The starting design is a 69-residue minibinder set against a bacterial JAB domain-containing protein. All the structures and outcomes here are computed rather than measured, so read every effect on binding as a prediction.

Target sequence: MEAAVQPDPVLNIPPQLWRELLDELHRRTGERHESGAFLLGRSDQHGRHAEKIVYYDDLDPAAYRTGVVIMHAHSFGPLWEICRGSGLSVVADIHVHPKRAFQSLADRNNPMIATAGHLALIVPWFARPPVEVKELGFFEYRGRHRWQNLGGPGIERFLRIGNAEVLS

Starting binder: MIIIENEKDYYYLLEFLGMQALGVSNPDDMKIISFKGKSLTFIAKDPKSGKLKIYKATLEDNDITVEEL

Structure prediction before any mutation:
């Protein structure tokens, strides 16, 4: 893996997929615990393009039992089969916090996809609507448990989703 | 958080993450050579060049690295 300067990452999520994702993530919290999903898609010169959602609890029914997202590694078998069958790869993951979208020490030390370049979104407040893009956590894994913060002001350079005012 | 309970699951995760690190989604573009210790050696098509190359993926402490051999 090269340490050379890389272009800024871009994650593109279609507006209808984003709406479906947020609605399901909220529902799956039961307002009691975290929820989450892998985003599957393709990559090209314009970034990563999400096409399909695979929710953590559809891969591992016990994923939320403790209150936070914990999955067993054997769930990557079925995930891989979905990727193979669709021709898609994981382009990001997303999970929901009961409160702020702060990336905890546990989050930083336990990437769901432990490869440099992986993108992770965090949605605050159980993903209760409305979800404002500026309130999201968005991070790029840089390896060895280091992350770059892509959220906050300027998040739209890295995350292009179609809420009512932004078409991506 | 990912919990690894056995060596078989370790190999599944290592294979998956190695493919992810290269952006490879088609299993026909990959051929496993060997598993040794915490590492997987495999042949895959380099997404930049489109040429087959040999890689080594190593998984330690919830972190994967991939290097071209």

The binder's first strand pairs with the target's backbone at V69, M71 and A73. Its first helix lies across a largely nonpolar target surface that includes F76, W80, V90 and I113, and the following loop reaches target R84. Binder residues 61 to 64 meet the target around N110, A114 and Y141 to H145. This design is the first incumbent, the best so far, from which each mutant is made and against which it is judged.

## Mutant 1: I3E

Is I3E harmful or helpful? Neither, by prediction, and the incumbent stays. On the binder's first strand, glutamate rests against target I70 and H72 just as isoleucine does, and keeps the backbone hydrogen bonds to M71 and A73. A contact between binder D63 and target G143 disappears without evident cost. Position 3 seems to work mainly through its backbone.

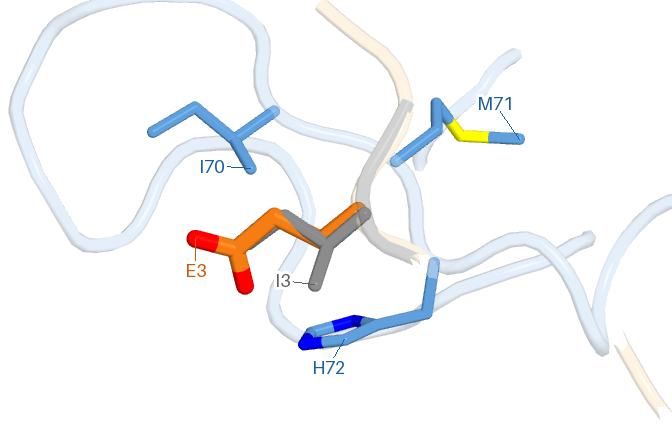
I3E beside target I70, M71 and H72, with the old side chain gray, the new one orange and target residues blue. The close-ups each come from a single predicted structure, whose polar contacts are dashed; the text follows the consensus of the predictions, so the two can differ.

## Mutant 2: S25Q

Would you keep S25Q or drop it? Predicted binding hardly shifts either way, so serine stays. This loop residue only grazes target W80, C83, R84, G87 and L88. Glutamine is longer but merely brushes L88 and S89, so neither side chain finds a firm partner.

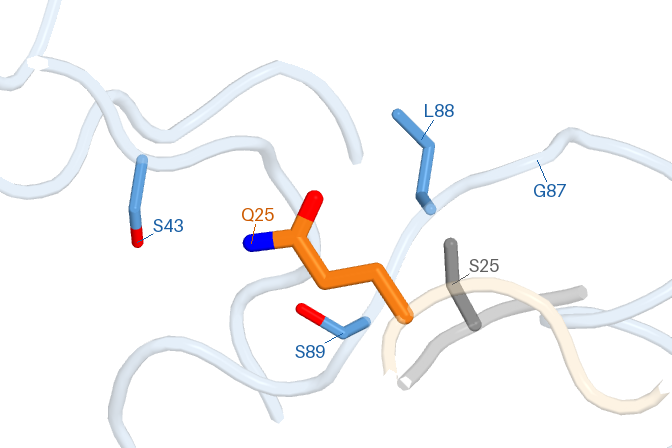
S25Q with target S43, G87, L88 and S89.

## Mutant 3: D9L/I64V

Is there any binding benefit from D9L/I64V? None; the pair is a predicted liability and is dropped. In the binder's helix, L9 touches target A73 and H74 as aspartate does. On its fifth strand, V64 keeps the backbone hydrogen bond to target A114 and the contact with T115. These unchanged contacts do not explain the loss, and neither edit can be blamed alone.

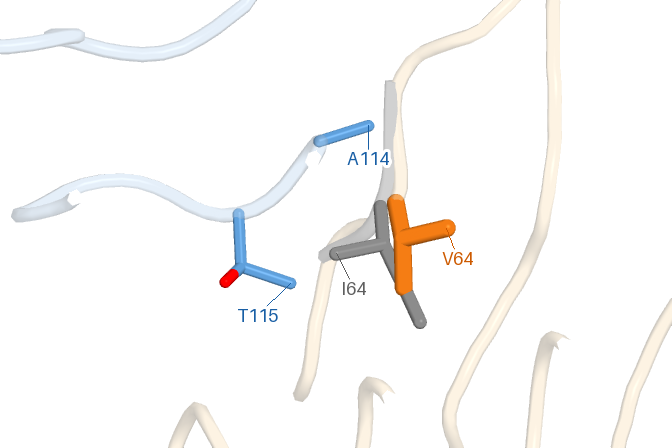
The I64V edit beside target A114 and T115.

## Mutant 4: L13V

What does L13V do to affinity for the target? It leaves the computed affinity about where it is, and leucine stays. Binder L13 leans from the helix onto target F76. Valine holds that contact and adds A73, while binder Y12 meets target G77. A smaller nonpolar side chain seems sufficient here.

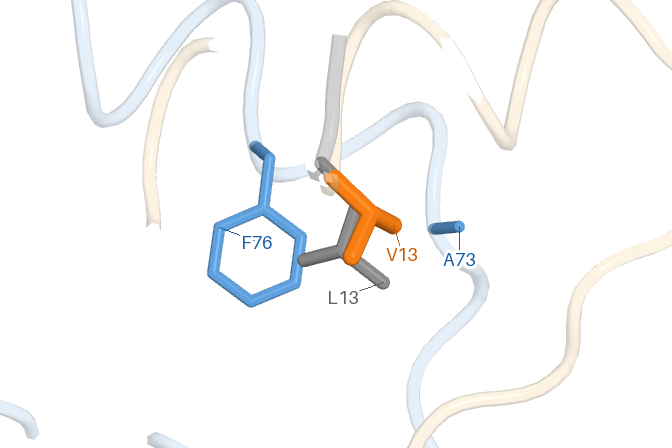
L13V with target A73 and F76.

## Mutant 5: I2M

Does I2M help or harm? It harms predicted binding and is discarded. In the incumbent, I2 of the first strand nestles among target A73, F76 and M112. The mutant cannot be placed reliably on the target, so its contacts are unknown. Isoleucine's branched shape favors strands and may fill this spot better than flexible methionine.

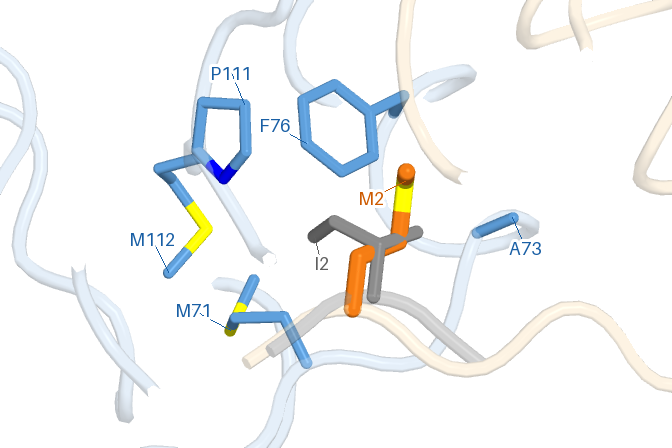
I2M among target M71, A73, F76, P111 and M112.

## Mutant 6: I64F

Should I64F be kept or dropped? Keep it; predicted binding improves greatly, and this becomes the incumbent. Binder I64 makes a backbone hydrogen bond to target A114 and lies against T115. Phenylalanine preserves both and also presses against A114. Its broad ring probably covers more of this target loop, shielding nonpolar surface from water.

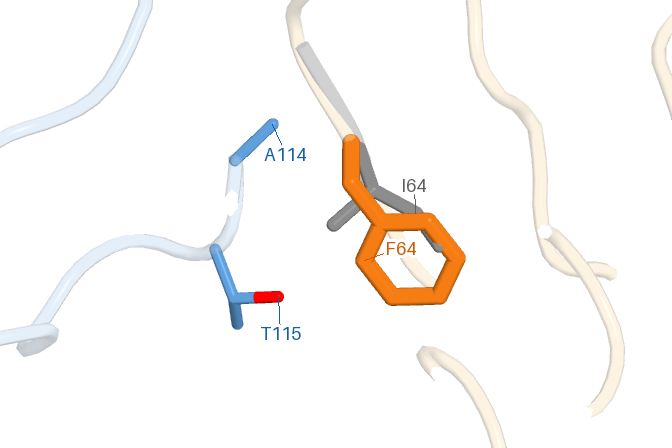
I64F beside target A114 and T115.

## Mutant 7: E67K

Does binding gain anything from E67K? No benefit and no harm are predicted, so the incumbent stands. Position 67 is on the binder's fifth strand, and neither glutamate nor lysine makes lasting contact with the target, presumably why reversing the charge matters so little.

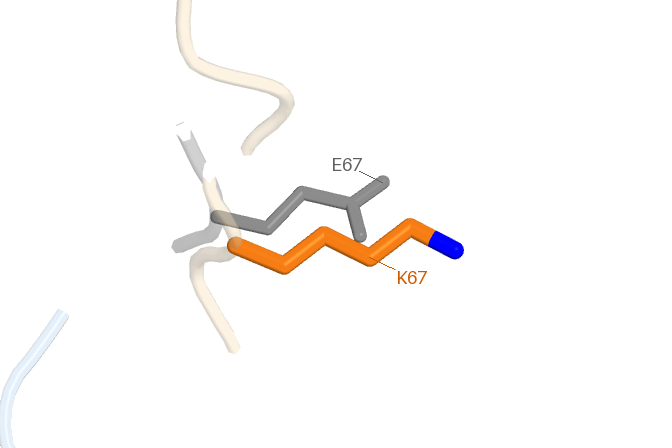
E67K, with no target residue near enough to be drawn.

## Mutant 8: I3K

A basic question: what does I3K do to affinity? The model leaves it about the same, and the edit is set aside. Lysine retains isoleucine's contacts with target I70 and H72 and its backbone bonds to M71 and A73. Binder E5 loses its hydrogen bond to target H72, and binder D9 its contact with target H74. With either charge tolerated at position 3, strand pairing again looks like its main job.

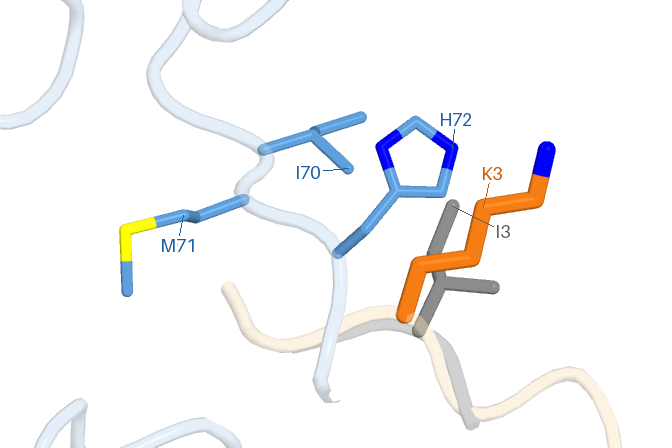
I3K with target I70, M71 and H72.

## Mutant 9: F16D

Is F16D helpful or harmful? Very harmful, according to the prediction, and it is dropped. Binder F16 projects from the helix into a pocket lined by target F76, L79, W80, V90 and I113. With aspartate, no dependable bound arrangement emerges. A short, charged side chain would likely leave the pocket unfilled and give up water without finding a polar partner.

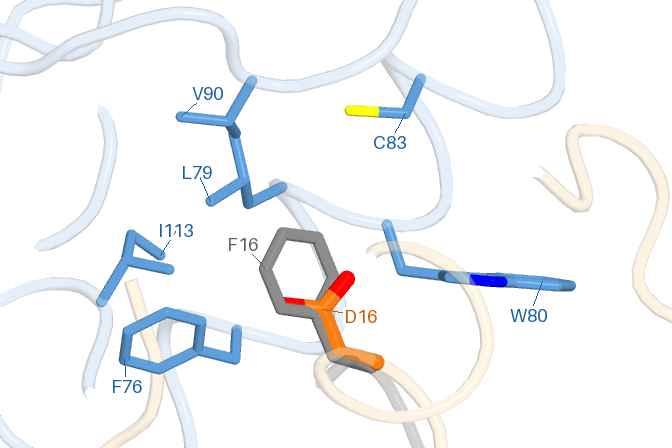
F16D laid onto the incumbent's pose, amid target F76, L79, W80, C83, V90 and I113.

## Mutant 10: E15R

Would you keep E15R or drop it? Keep it; modelled binding improves, and the new incumbent carries E15R/I64F. Glutamate at this helix position has no consistent target partner, whereas arginine lies against target W80. Its long chain and flat, positive tip suit an aromatic face, a plausible source of the gain.

Other contacts move too. Binder Y12, F16 and L17 gain target G77, C83 and T115, respectively, while binder E5, D63 and F64 lose their hydrogen bonds to target H72, Y141 and A114. The added packing appears to outweigh those losses.

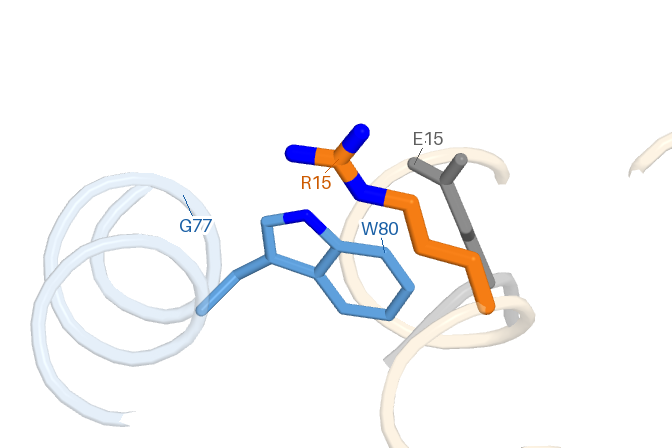
E15R with target G77 and W80.

## Mutant 11: L17V

Any binding benefit from L17V? None; it is a large predicted liability, and leucine stays. From the binder's helix, L17 reaches target I113 and T115, but valine reaches only T115. Binder F16 also loses target C83, binder D28 its salt bridge to target R84, and binder D63 its packing against target R144. The hydrogen bonds to target Y141 and A114 return without rescuing the mutant. Leucine's reach probably matters, and valine's poorer fit in helices may contribute.

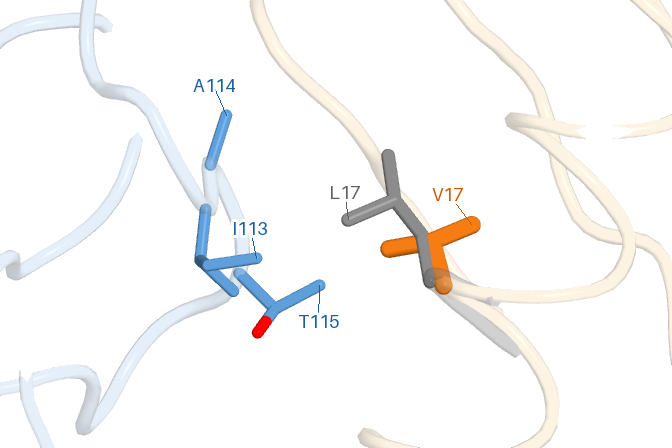
L17V beside target I113, A114 and T115.

## Mutant 12: F16R

How does F16R affect affinity? It sharply reduces the expected affinity and is discarded. The incumbent's F16 touches target F76, L79, W80, C83, V90 and I113, while the mutant has no trustworthy placement. Since a long positive residue fares poorly here, like the short negative one, the pocket seems to need nonpolar bulk.

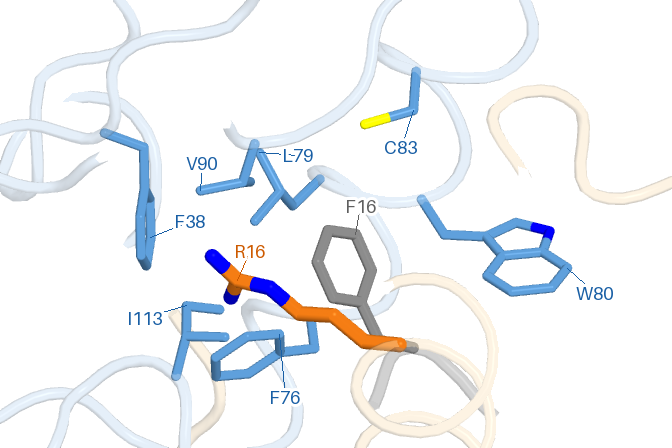
F16R laid onto the incumbent's pose, with target residues including F76, L79, W80, C83, V90 and I113.

## Mutant 13: L13H/R15V

Is L13H/R15V harmful or helpful? Harmful, the model suggests, so neither helix edit is kept. Binder H13 still meets target A73 and F76, and binder V15 still meets target W80. Nearby contacts reshuffle: among other changes, binder Y12 trades target G77 for W80, and binder F16 loses target C83. Polar histidine may suit the greasy patch poorly, or valine may cover the tryptophan less well than arginine; this mutant cannot separate the two.

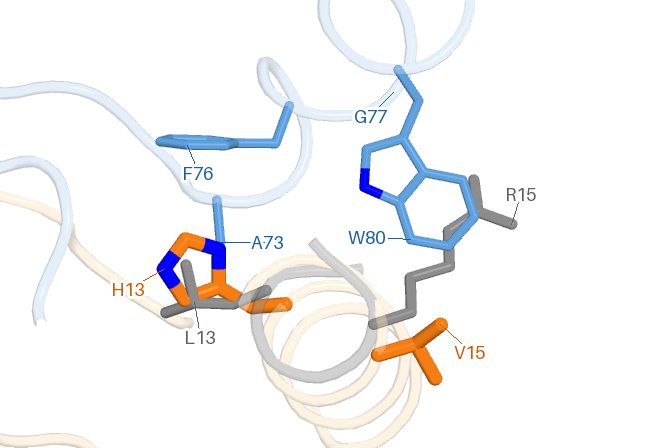
L13H/R15V with target A73, F76, G77 and W80.

## Mutant 14: E5K

Is E5K one to keep or to drop? Either would do, as computed binding barely moves, and glutamate stays. Both residues rest against target H72 from the loop after the binder's first strand, and lysine adds a hydrogen bond to it. That bond may earn little because water offers similar ones.

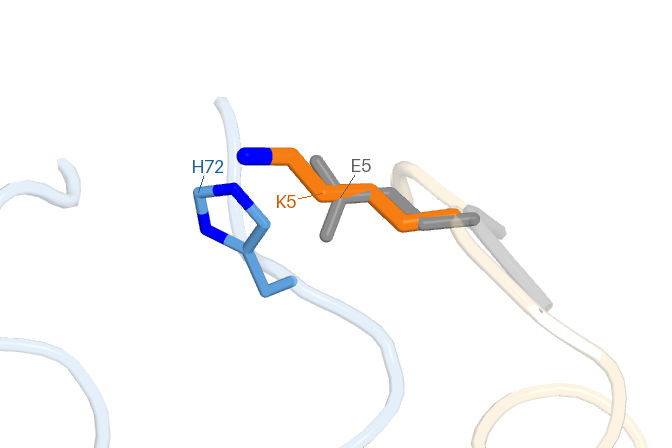
E5K beside target H72.

## Mutant 15: S25R

Does S25R bring any binding benefit? No benefit is predicted, nor any harm, and the incumbent remains. Serine skims target G87 and L88, and arginine skims only G87. As with glutamine, a longer side chain finds little to hold, suggesting that this loop position is peripheral.

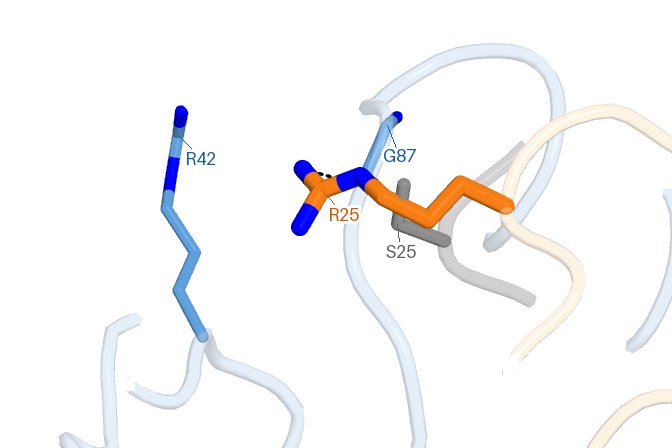
S25R with target R42 and G87.

## Mutant 16: M19F/F35V

What happens to affinity with M19F/F35V? It is predicted to rise, and both edits join the incumbent. In the helix, binder M19 touches target W80, whereas F19 settles against target C83 and S89. Position 35, on the binder's second strand, has no lasting target contact before or after. Binder N26 gains a hydrogen bond to the backbone of target R84, binder D28 packs against that same residue, and binder D63 regains its bond to target Y141.

The new ring is the more visible explanation, but F35V could act through the binder's fold, so the credit belongs to the pair.

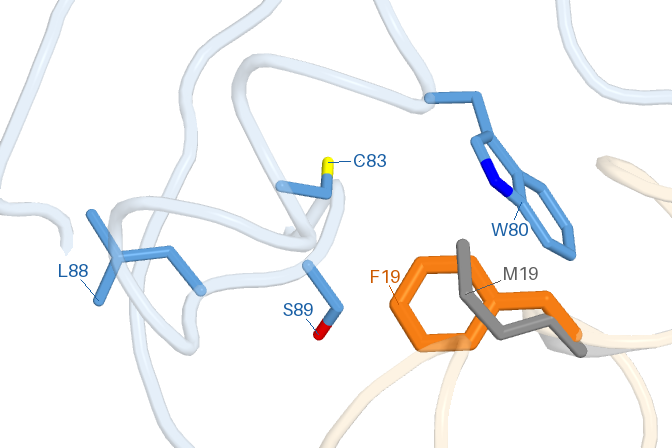
The M19F edit among target W80, C83, L88 and S89.

## Mutant 17: N26W

Does N26W harm or help? It does great harm to predicted binding and is dropped. The loop asparagine's hydrogen bond to the backbone of target R84 gives way to a tryptophan contact with target G87, and binder F19 picks up target W80. Extra bulk apparently cannot replace a small, well-placed polar group, which may also help shape the loop.

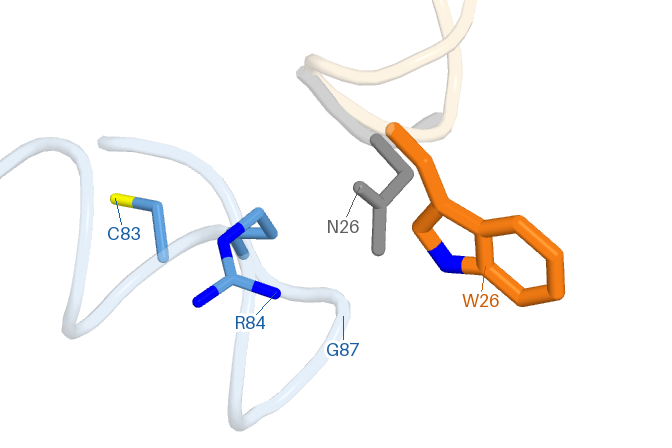
N26W with target C83, R84 and G87.

## Mutant 18: N62L

Would you keep N62L or drop it? Drop it; modelled binding suffers. From its loop, binder N62 hydrogen-bonds to target N110 and the backbone of N109. Leucine is similar in size and touches N110, but its side chain cannot make those bonds, which likely explains the decline. Binder E5, Y12 and Q20 also lose contact with target H72, F76 and I113, respectively.

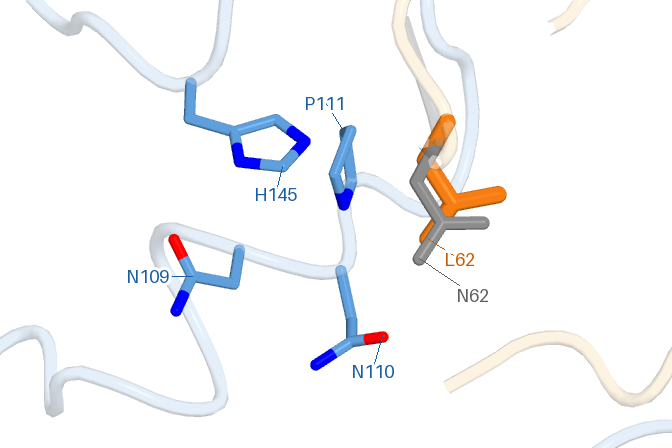
N62L among target N109, N110, P111 and H145.

## Mutant 19: P27W

Is there a binding benefit from P27W? None; it is a predicted liability, and proline stays. Tryptophan keeps this loop residue's contacts with target W80, C83 and R84 and adds S89. However, binder F19 leaves target C83 and S89 for W80, and binder E5 loses target H72. The large ring may crowd F19 aside, and the loop may miss proline's stiffness.

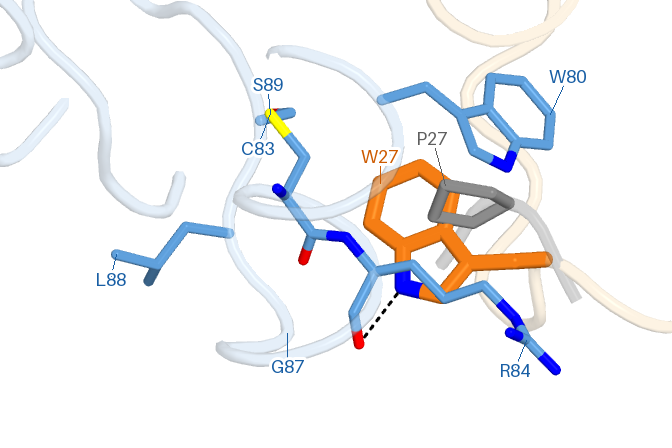
P27W with target W80, C83, R84, G87, L88 and S89.

## The resulting design

The best design is mutant 16, which carries E15R/M19F/F35V/I64F. Its interface is modelled with confidence, and it is predicted to bind far better than the start.

Final binder: MIIIENEKDYYYLLRFLGFQALGVSNPDDMKIISVKGKSLTFIAKDPKSGKLKIYKATLEDNDFTVEEL

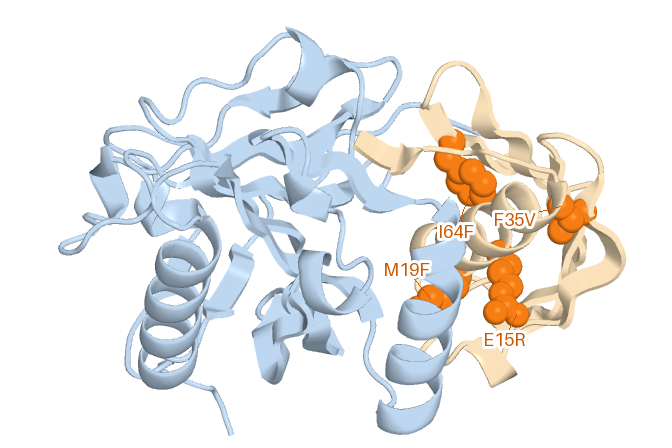
The whole final complex, with the target pale blue, the binder pale orange and side chains that differ from the start as orange spheres.

The predictions favor a binder whose helix covers the target's nonpolar patch: F16 in the pocket bounded by target F76, W80 and V90, leucine at 17 to reach target I113, and arginine at 15 against target W80. Phenylalanine at 19 is favored in company with V35, while leucine or valine serves at 13.

Around that core, they favor backbone pairing through the binder's first strand, with isoleucine at 2, and an aromatic ring at 64 over target A114 and T115. In the binder's loops, they favor hydrogen-bonding asparagines at 26 and 62 and proline at 27.

Binder positions 3, 5, 25 and 67 tolerate the polar and charged replacements tried. The predictions argue against charge at 16, shortening 17 to valine, methionine at 2, tryptophan at 26 or 27, and trading the amide at 62 for a nonpolar side chain.